Side-chain choices in a minibinder against a EutP/PduV family protein

A tyrosine on one of the target's strands is the landmark of this site: its backbone pairs with a binder strand while a binder helix rests against it. The target is a EutP/PduV family microcompartment system protein from Thermodesulfobacteriota, possibly a single domain of it, and the binder is a 92-residue minibinder.

Target sequence: MKKTMLIGETRAGKSSLIRALSGEEFHSHRAMAVEYFGDFINTPGEFLENSRYYHALITSSADCDTLIMVQDATRNTSLFPPLFAPIFNRPVVGVISKMDAPNANAERAELFLRNAGARTIVPTSAKDGTGIDVLRDMLD

Starting binder sequence: GEKERKRLVKELKEFKNEILENYVGKDFLEEKEFKSDNGNVLAKVTIKKKKGKSAKVDVEVSPEPEIKLLEEFYKIFFKFVKEFERLEKEAQ

Backbone model:
């Protein structure tokens, strides 16, 4: 499986996505912690929320095979800067999370991820399994 | 500073080497705090392993971390996780 780093706003669903993709119990309870679990690197949402940590994200991504940018489908804003994805110089997959939510808006979330420079975009729900098999196949 | 950062990186390498030498093939929960010369906790590393499960490494940093220290810690742990997983497979 590809070594995969997840970037996304706090509560975007990164931990739930790791559980769905790995099939293992995974719990993230620590703020400001980079978490290494199986083939996954879970980064704190705070590193996206404060640009002074962007250098740490870029450095940590140098050793991964793929980056996932997680955008919550229920958010009407995005923290990803324009053209953020190319900065990592790694393959990037945009993931729309929480597609099961009644207020999910896939078109808005896709636009946010495309503006950030993601080309491949997968709508998912860790709760009902939407898109999880597709995403897992991309990471195998 | 740089002298403090080099000391802390050495302590981290010693900690990871202890895990690689003594805990492959075992259930464990080990943690270590990495402190400034003044005694402030700059980072806390927790490594957890249960049989049949992937190892989990948490690198928790202070709210205002030295970015250079952070970068060195992350590089070391990325290599550590790869090496630990390799040794776990060989021990099966």
């Amino acid at each position: 499986m590809k070594k995969t780093m997840l970037i996304g706003e706090t509560r975007a669903g990164k931990s739930s996505l790791i559980r769905a993709l790995s099939g293992e119990e995974f719990h993230s309870h620590r703020a400001m912690a980079v978490e290494y679990f199986g083939d996954f690197i879970n980064t704190p949402g705070e590193f996206l929320e404060n640009s002074r940590y962007y250098h740490a994200l870029i450095t940590s991504s140098a050793d991964c095979d793929t980056l996932i940018m997680v955008q919550d489908a229920t958010r009407n804003t995005s923290l990803f800067p324009p053209l953020f994805a190319p900065i990592f110089n790694r393959p990037v997959v945009g993931v729309i999370s929480k597609m099961d939510a009644p207020n999910a808006n896939a078109e808005r979330a896709e636009l946010f991820l495309r503006n950030a420079g993601a080309r491949t975009i997968v709508p998912t729900s860790a709760k009902d399994g939407t898109g999880i098999d597709v995403l897992r196949d991309m990471l195998d | 500073g740089e002298k403090e950062r080099k000391r802390l990186v050495k302590e981290l390498k010693e900690f990871k080497n202890e895990i690689l030498e003594n805990y492959v093939g075992k259930d464990f929960l080990e943690e270590k705090e990495f402190k400034s010369d003044n005694g402030n906790v700059l980072a806390k590393v927790t490594i957890k392993k249960k049989k049949g499960k992937s190892a989990k490494v948490d690198v928790e940093v202070s709210p205002e971390p030295e970015i250079k220290l952070l970068e060195e810690f992350y590089k070391i742990f990325f290599k550590f996780v790869k090496e630990f997983e390799r040794l776990e497979k060989e021990a099966q």

All the structures and binding outcomes here come from computation, not measurement. That tyrosine is target Tyr36. The binder's third strand runs along target Met32 to Tyr36, and its second helix covers the adjoining surface, including target Phe47, Tyr53 and Thr59. Each mutant is made from and compared with the reference, meaning the best design so far. Mutations are always in the binder.

Mutant 1. Phenylalanine 77 goes to isoleucine and phenylalanine 78 to tryptophan, in the second helix. Both old rings touch target Tyr36, and Phe78 also meets target Lys3, Ile41 and Asp63. Predicted affinity improves, making this the reference. The new residues keep the same partners, while binder Lys75 leaves target Thr59. A better fit around Tyr36 is plausible, but this comparison cannot credit either mutation alone.

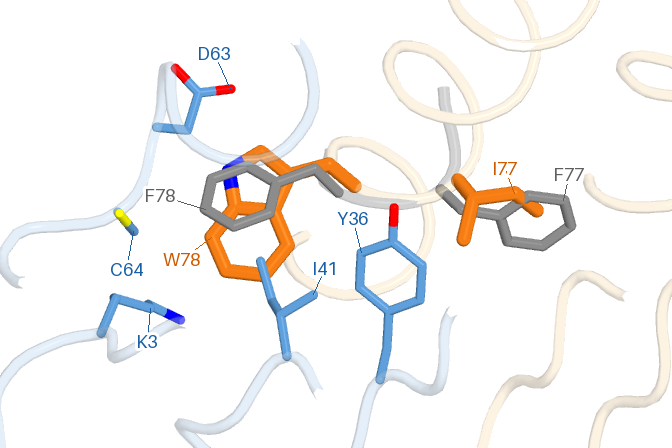
Phenylalanine 77 to isoleucine and phenylalanine 78 to tryptophan near target Lys3, Tyr36, Ile41 and Asp63, with old side chains gray, new ones orange and target residues blue. Throughout, dashed lines are the polar contacts of just the one model drawn; the text goes by what most predictions agree on, which may be fewer bonds.

Mutant 2. Lysine 44, on the second strand and close to the like charge of target Arg30, changes to arginine. This variant is predicted to bind more strongly and becomes the reference. Arg44 has no lasting contact with the target. Since it is still positive, any relief of repulsion presumably comes from where the charge sits.

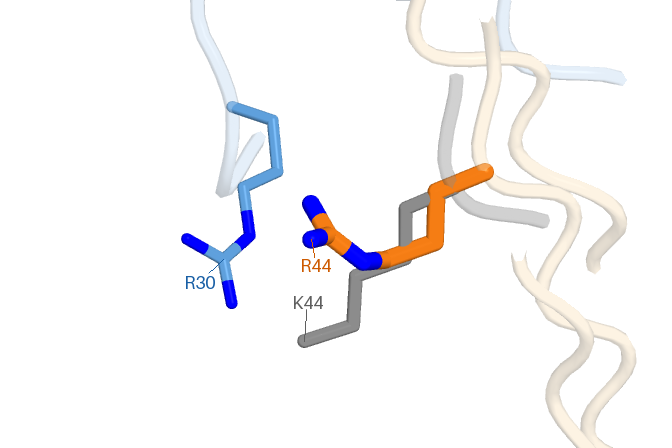
Lysine 44 to arginine, shown with target Arg30.

Mutant 3. Proline 65, which rests on target Tyr53 from the loop before the second helix, changes to isoleucine. After this mutation, the binder is expected to bind more loosely. Ile65 only grazes target Arg52. Binder Pro63 and Leu70 gain contacts, but these apparently do not make up for losing proline's rigidity or its fit against the ring.

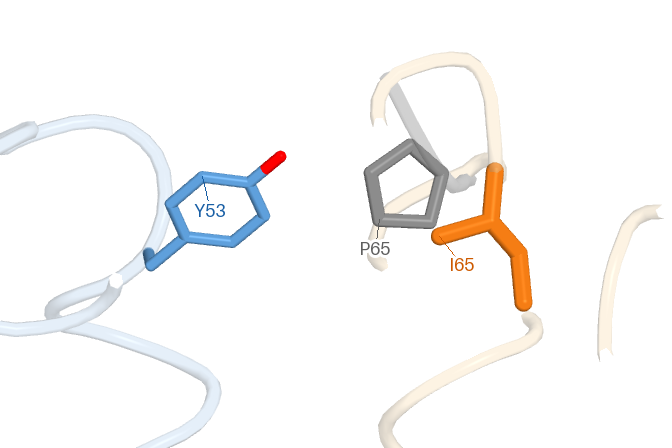
Proline 65 to isoleucine beside target Tyr53.

Mutant 4. Lysine 32 goes to alanine and tryptophan 78 to asparagine. Lys32, on the first strand, has no regular partner, whereas Trp78 lies against target Lys3, Tyr36, Ile41 and Asp63 and hydrogen-bonds to the Asp63 backbone. Incorporating both is predicted to reduce affinity sharply. The binder can no longer be placed reliably. A small polar residue at a broad packing site is the likelier cause, though it is not tested alone.

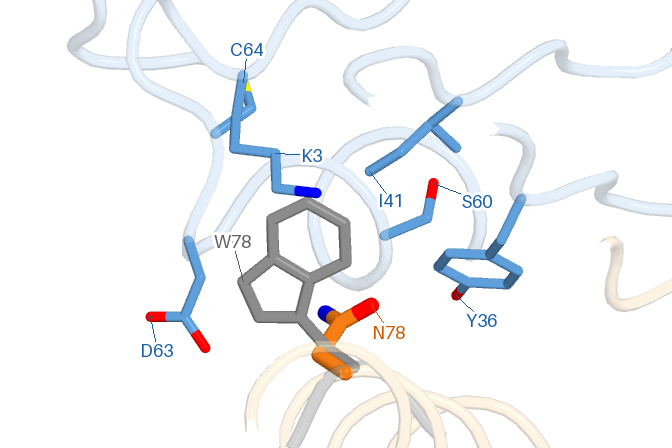
Tryptophan 78 to asparagine, laid onto the earlier design's pose, with target Lys3, Tyr36, Ile41 and Asp63.

Mutant 5. Lysine 56 goes to serine and glutamate 71 to tyrosine. From the third strand, Lys56 touches target Phe26 and Phe37, hydrogen-bonds to the target His27 backbone and forms a salt bridge with target Glu35. Glu71, in the second helix, touches target Thr59. Modelled binding is far weaker than that of the reference. Ser56 merely brushes target Tyr36 and Phe37, and Tyr71 hardly meets Thr59, suggesting that packing suffers in both places.

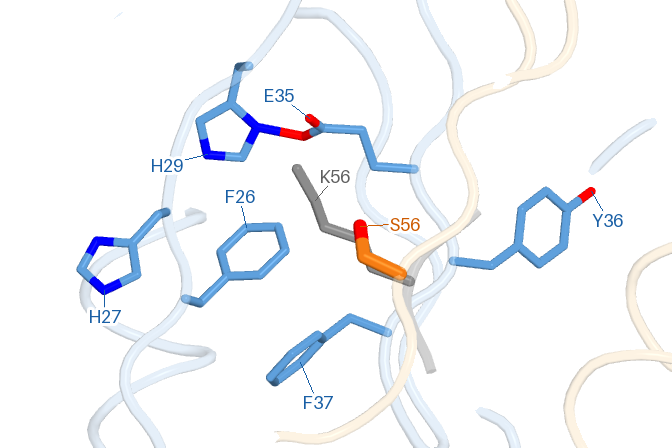
Lysine 56 to serine among target Phe26, His27, Glu35 and Phe37.

Mutant 6. Valine 59 goes to tryptophan and leucine 70 to isoleucine. Val59 pairs its backbone with target Val34, and Leu70, in the second helix, lightly touches target Ala56 and Thr59. Predicted affinity is severely compromised. No dependable bound arrangement emerges. Tryptophan may be too bulky for the middle of the paired strand, although the helix mutation could contribute.

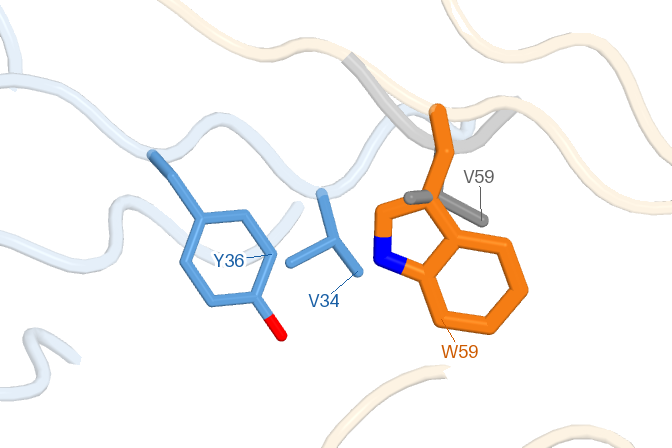
Valine 59 to tryptophan next to target Val34 and Tyr36.

Mutant 7. Serine 54, a loop residue that hydrogen-bonds to target Glu24 through both backbone and side chain and touches target Phe37, changes to lysine. The variant is predicted to bind less strongly. Lys54 forms a salt bridge with Glu24 and touches target Phe37 and Gly38, and more salt bridges appear elsewhere. Serine's hydrogen bonds are gone, however, and they seem to be worth more than the added charge pairs.

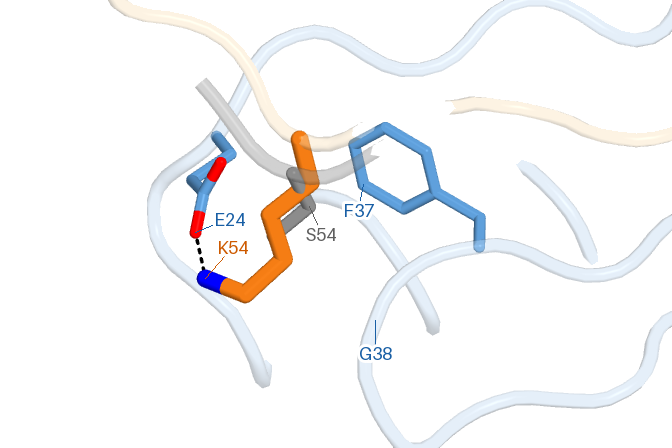
Serine 54 to lysine with target Glu24, Phe37 and Gly38.

Mutant 8. Lysine 56 goes to asparagine and glutamate 71 to aspartate. The lysine spans target Phe26, His27, Glu35 and Phe37, and the glutamate meets target Thr59. After these mutations, the binder is expected to bind about as before, so the reference stays. Asn56 keeps only Phe37, Asp71 keeps Thr59, and binder Asp58 now lies against Glu35. The lysine's salt bridge appears dispensable, at least in this combination.

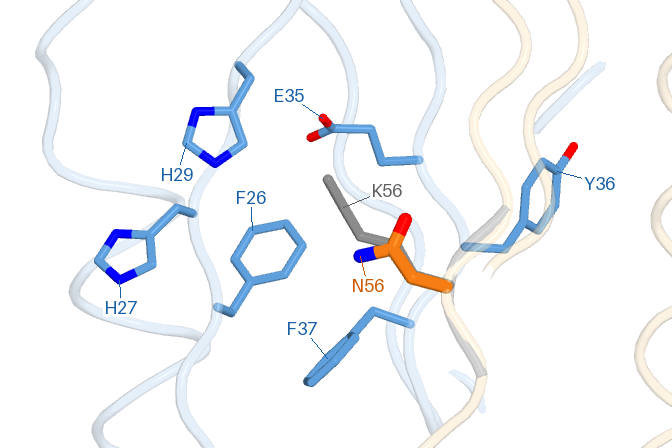
Lysine 56 to asparagine among target Phe26, His27, Glu35 and Phe37.

Mutant 9. Aspartate 58 goes to leucine and proline 65 to leucine. Asp58 sits on the third strand near the like charge of target Glu35, while Pro65 leans on target Tyr53. Incorporating the pair is predicted to reduce affinity greatly. Leu58 contacts target Arg30, Ala33 and Glu35, but Leu65 finds no stable partner. Mutant 3 makes the proline's loss a suspect, without clearing Leu58.

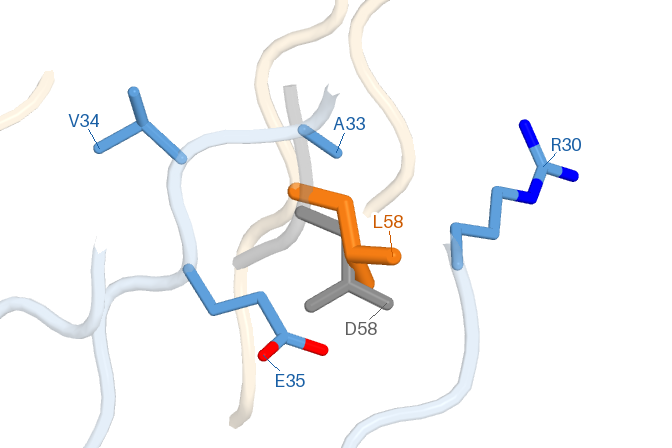
Aspartate 58 to leucine facing target Arg30, Ala33 and Glu35.

Mutant 10. Aspartate 58, still near target Glu35, changes to threonine. Computed binding is stronger than that of the reference, and the mutation is carried forward. Thr58 rests against Glu35, and binder Glu31 gains a salt bridge with target Arg30. Threonine probably helps by removing repulsion between two acids, and its branched shape generally suits a strand.

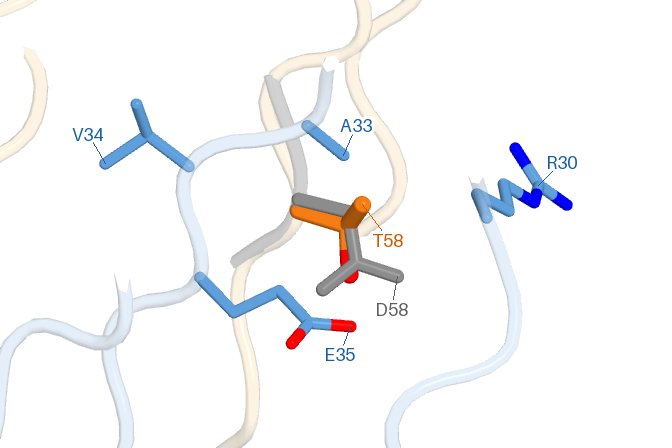
Aspartate 58 to threonine facing target Arg30, Ala33 and Glu35.

Mutant 11. Tryptophan 78, in contact with target Lys3, Tyr36, Ile41 and Asp63, returns to phenylalanine. Predicted affinity is essentially unaltered, and the reference keeps tryptophan. Phe78 holds all those partners except Tyr36, and binder Lys56 loses its packing against target Glu35. Either ring seems adequate, which hints that binder Ile77 matters in mutant 1.

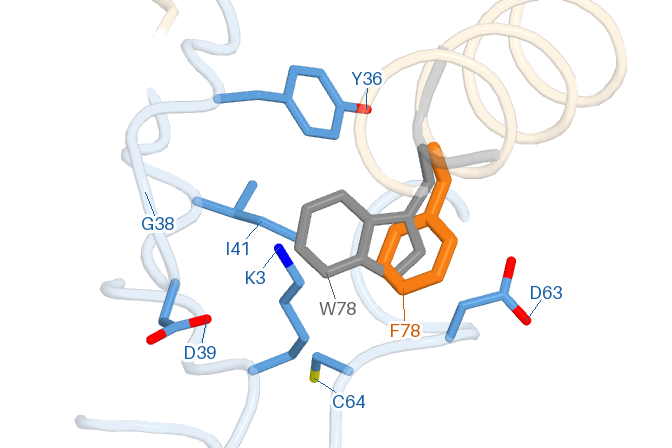
Tryptophan 78 to phenylalanine near target Lys3, Tyr36, Ile41 and Asp63.

Mutant 12. Lysine 56 goes to leucine and glutamate 60 to valine. These third-strand residues form salt bridges with target Glu35 and Arg30, respectively. The variant is predicted to bind less strongly. Leu56 still touches target Phe26 and Phe37, and Val60 meets target Arg30 and Ala33, but both bridges and the hydrogen bond to target His27 disappear. Purely nonpolar contact may serve this charged stretch poorly.

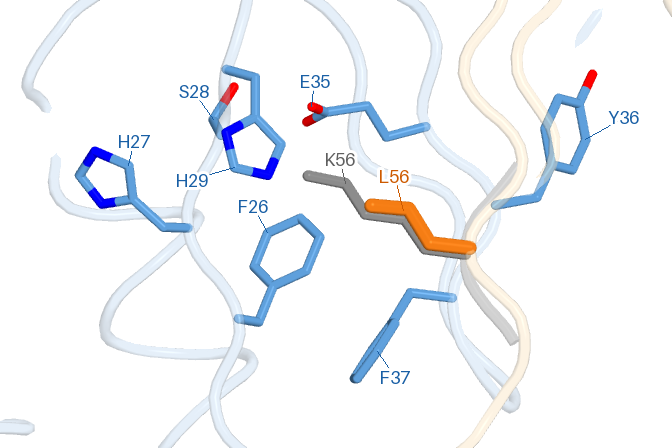
Lysine 56 to leucine among target Phe26, His27, Glu35 and Phe37.

Mutant 13. Glutamate 60 goes to glutamine and tyrosine 74 to leucine. Glu60 pairs with target Arg30, and Tyr74, in the second helix, touches target Val34, Thr59 and Ser60. After both mutations, the binder is expected to bind tighter, and it becomes the reference. Gln60 lies against target Arg30 and Ala33 and hydrogen-bonds to the target Ala31 backbone, while Leu74 keeps only Val34. Binder Ile67, Leu70 and Glu85 pick up target Tyr53, Phe47 and Lys3, respectively, as some other contacts lapse. The new hydrogen bond, a reseated helix or both could be responsible.

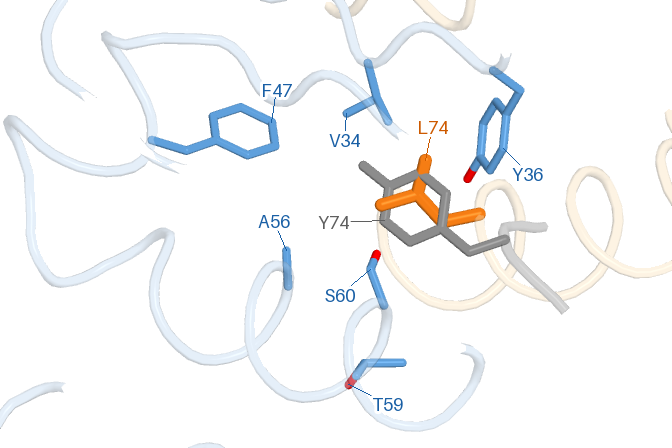
Tyrosine 74 to leucine with target Val34, Phe47, Thr59 and Ser60.

Mutant 14. Glutamate 71 goes to arginine and leucine 74 to phenylalanine. Glu71 now touches target His55 and Thr59, and Leu74 touches target Val34. Incorporating these is predicted to reduce affinity. Arg71 keeps only Thr59, and Phe74 adds target Ser60. Binder Ile67, Leu70 and Trp78 lose target Tyr53, Phe47 and Ile41, respectively, so despite gains elsewhere the larger side chains may unsettle the helix.

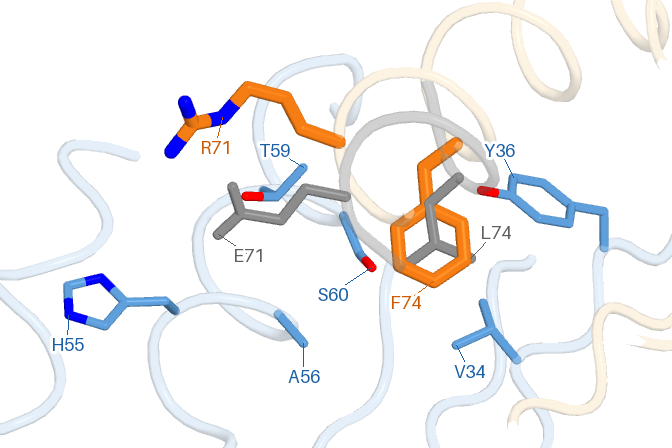
Glutamate 71 to arginine and leucine 74 to phenylalanine near target Val34, His55, Thr59 and Ser60.

Mutant 15. Serine 54 goes to lysine and glutamine 60 to tyrosine. The old residues hydrogen-bond to target Glu24 and Ala31, respectively. Modelled binding is weaker than that of the reference. Lys54 again trades hydrogen bonds for a salt bridge, and Tyr60 only skims target Arg30 to Ala33. Given mutant 7, the lysine could account for the decline, leaving the tyrosine's share unknown.

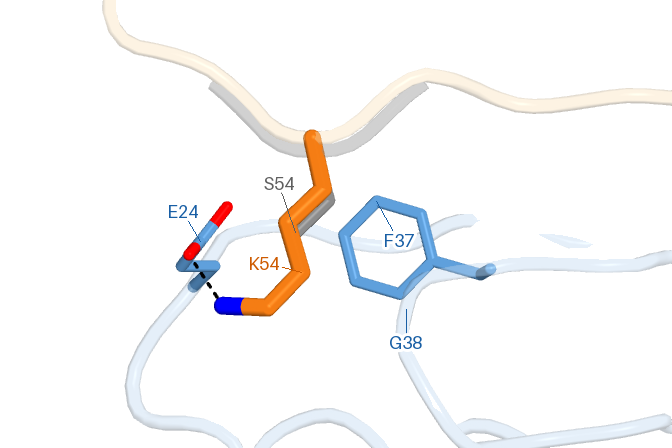
Serine 54 to lysine beside target Glu24, Phe37 and Gly38.

Mutant 16. Glutamine 60 goes to arginine and leucine 74 to isoleucine. Gln60 engages target Arg30, Ala31 and Ala33, and Leu74 sits against target Val34. Predicted affinity is compromised. Arg60 loses the glutamine's hydrogen bond and brings a positive charge near Arg30. Ile74 exchanges Val34 for target Ser60 and a backbone hydrogen bond to target Tyr36. Repulsion and altered helix packing are both credible causes.

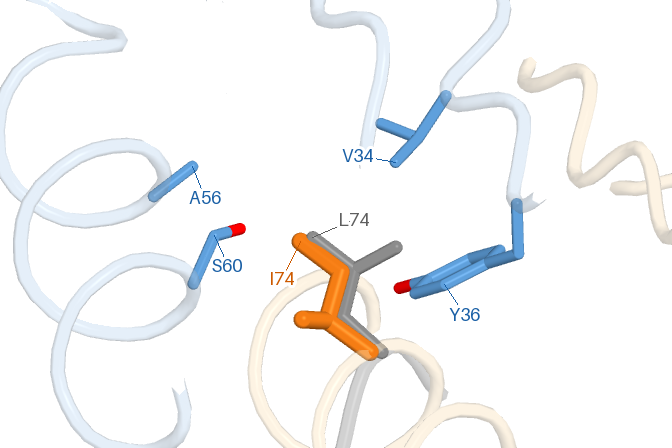
Leucine 74 to isoleucine with target Val34, Tyr36, Ala56 and Ser60.

Mutant 17. Tryptophan 78 changes to phenylalanine in the newer reference, where it still touches target Lys3, Tyr36, Ile41 and Asp63. The variant is predicted to bind about as strongly, and tryptophan stays. This time Phe78 keeps every one of those partners, supporting the idea that either aromatic can cover the patch.

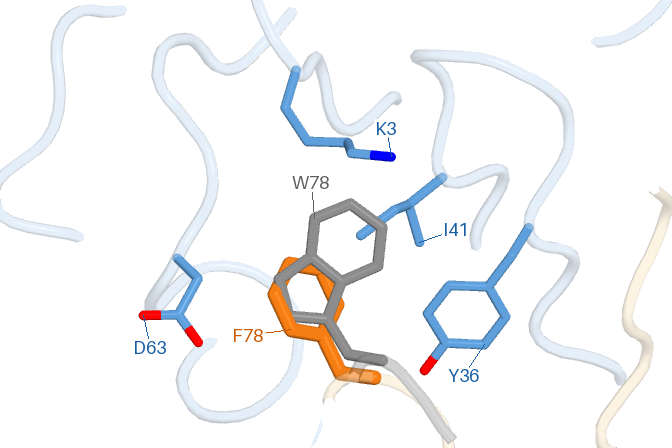
Tryptophan 78 to phenylalanine, drawn with target Lys3, Tyr36, Ile41 and Asp63.

Mutant 18. Valine 59 goes to alanine and serine 62 to asparagine. Val59 pairs with target Val34, and Ser62, in the following loop, grazes target Met32. After these mutations, the binder is expected to bind more loosely. Both interactions persist, so they do not explain the result. Alanine may support the strand less well, and binder Arg44 also comes near target Arg30, though it does so in mutant 17 too.

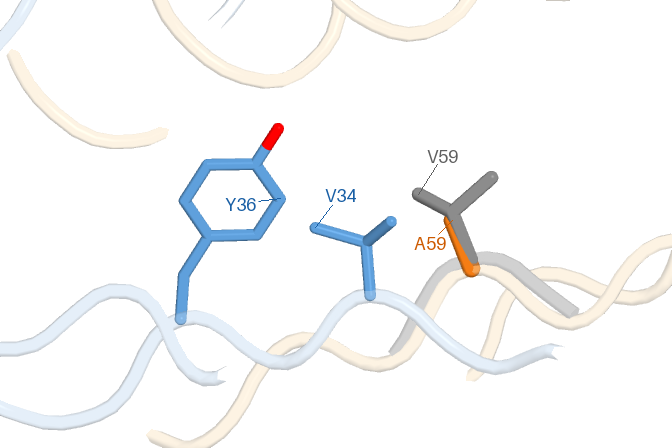
Valine 59 to alanine next to target Val34 and Tyr36.

Mutant 19. Valine 57, which both pairs its backbone with target Tyr36 and nestles against it, changes to methionine. Incorporating this is predicted to reduce affinity. Met57 keeps the strand pairing but loses the packing, and binder Arg44 again approaches target Arg30. A compact, branched side chain probably fits the tyrosine better than a long, flexible one.

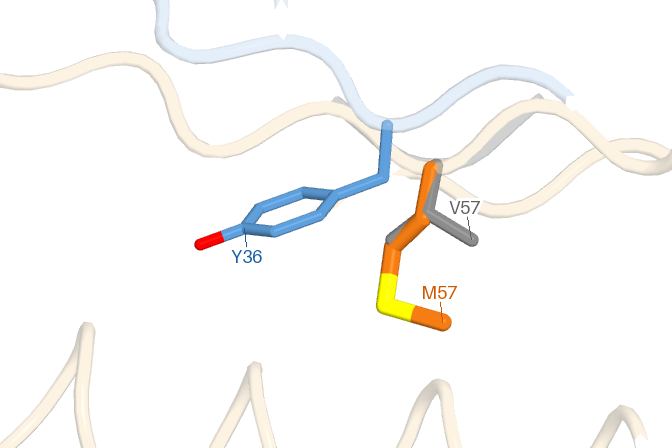
Valine 57 to methionine beside target Tyr36.

The best design overall is mutant 13, which has a confidently modelled interface and is predicted to bind far better than the start. It carries lysine 44 to arginine, aspartate 58 to threonine, glutamate 60 to glutamine, tyrosine 74 to leucine, phenylalanine 77 to isoleucine and phenylalanine 78 to tryptophan.

Final binder sequence: GEKERKRLVKELKEFKNEILENYVGKDFLEEKEFKSDNGNVLARVTIKKKKGKSAKVTVQVSPEPEIKLLEEFLKIIWKFVKEFERLEKEAQ

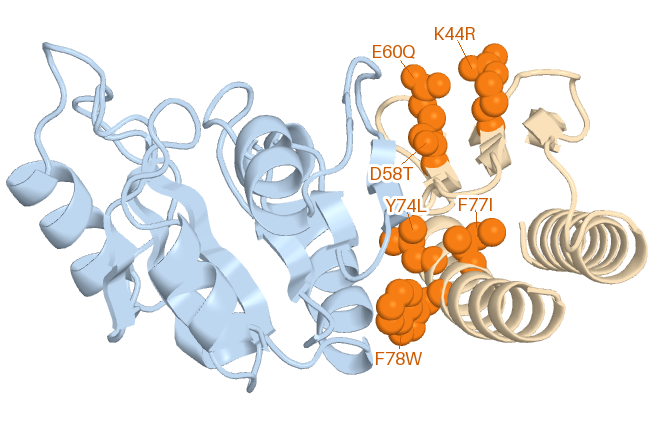
The final complex, with the target pale blue, the binder pale orange and the side chains that differ from the start as orange spheres.

So what does this target want? The predictions favor a binder strand whose Val57, Val59 and Val61 pair with target Tyr36, Val34 and Met32. Between those valines they favor neutral polar residues: threonine at binder position 58, facing target Glu35, and glutamine at 60, reaching the target Ala31 backbone. The glutamine's support comes jointly with leucine at 74. At the strand's ends, they favor binder Ser54 for hydrogen bonds to target Glu24 and binder Pro65 against target Tyr53. Binder position 56 does well with lysine, though asparagine is tolerated alongside Asp71, and arginine is preferred to lysine at 44.

On the binder helix, the favored set is Leu74 against target Val34, Ile77 against target Tyr36, and either tryptophan or phenylalanine at 78 over target Lys3, Ile41 and Asp63.

The predictions argue directly against lysine at binder position 54, methionine at 57, aspartate at 58 and isoleucine at 65. With less certainty, because these mutations come in pairs, they also discourage a very large or very small residue at 59, arginine at 60, nonpolar residues at both 56 and 60, extra bulk at 71 and 74, and a small polar side chain at 78.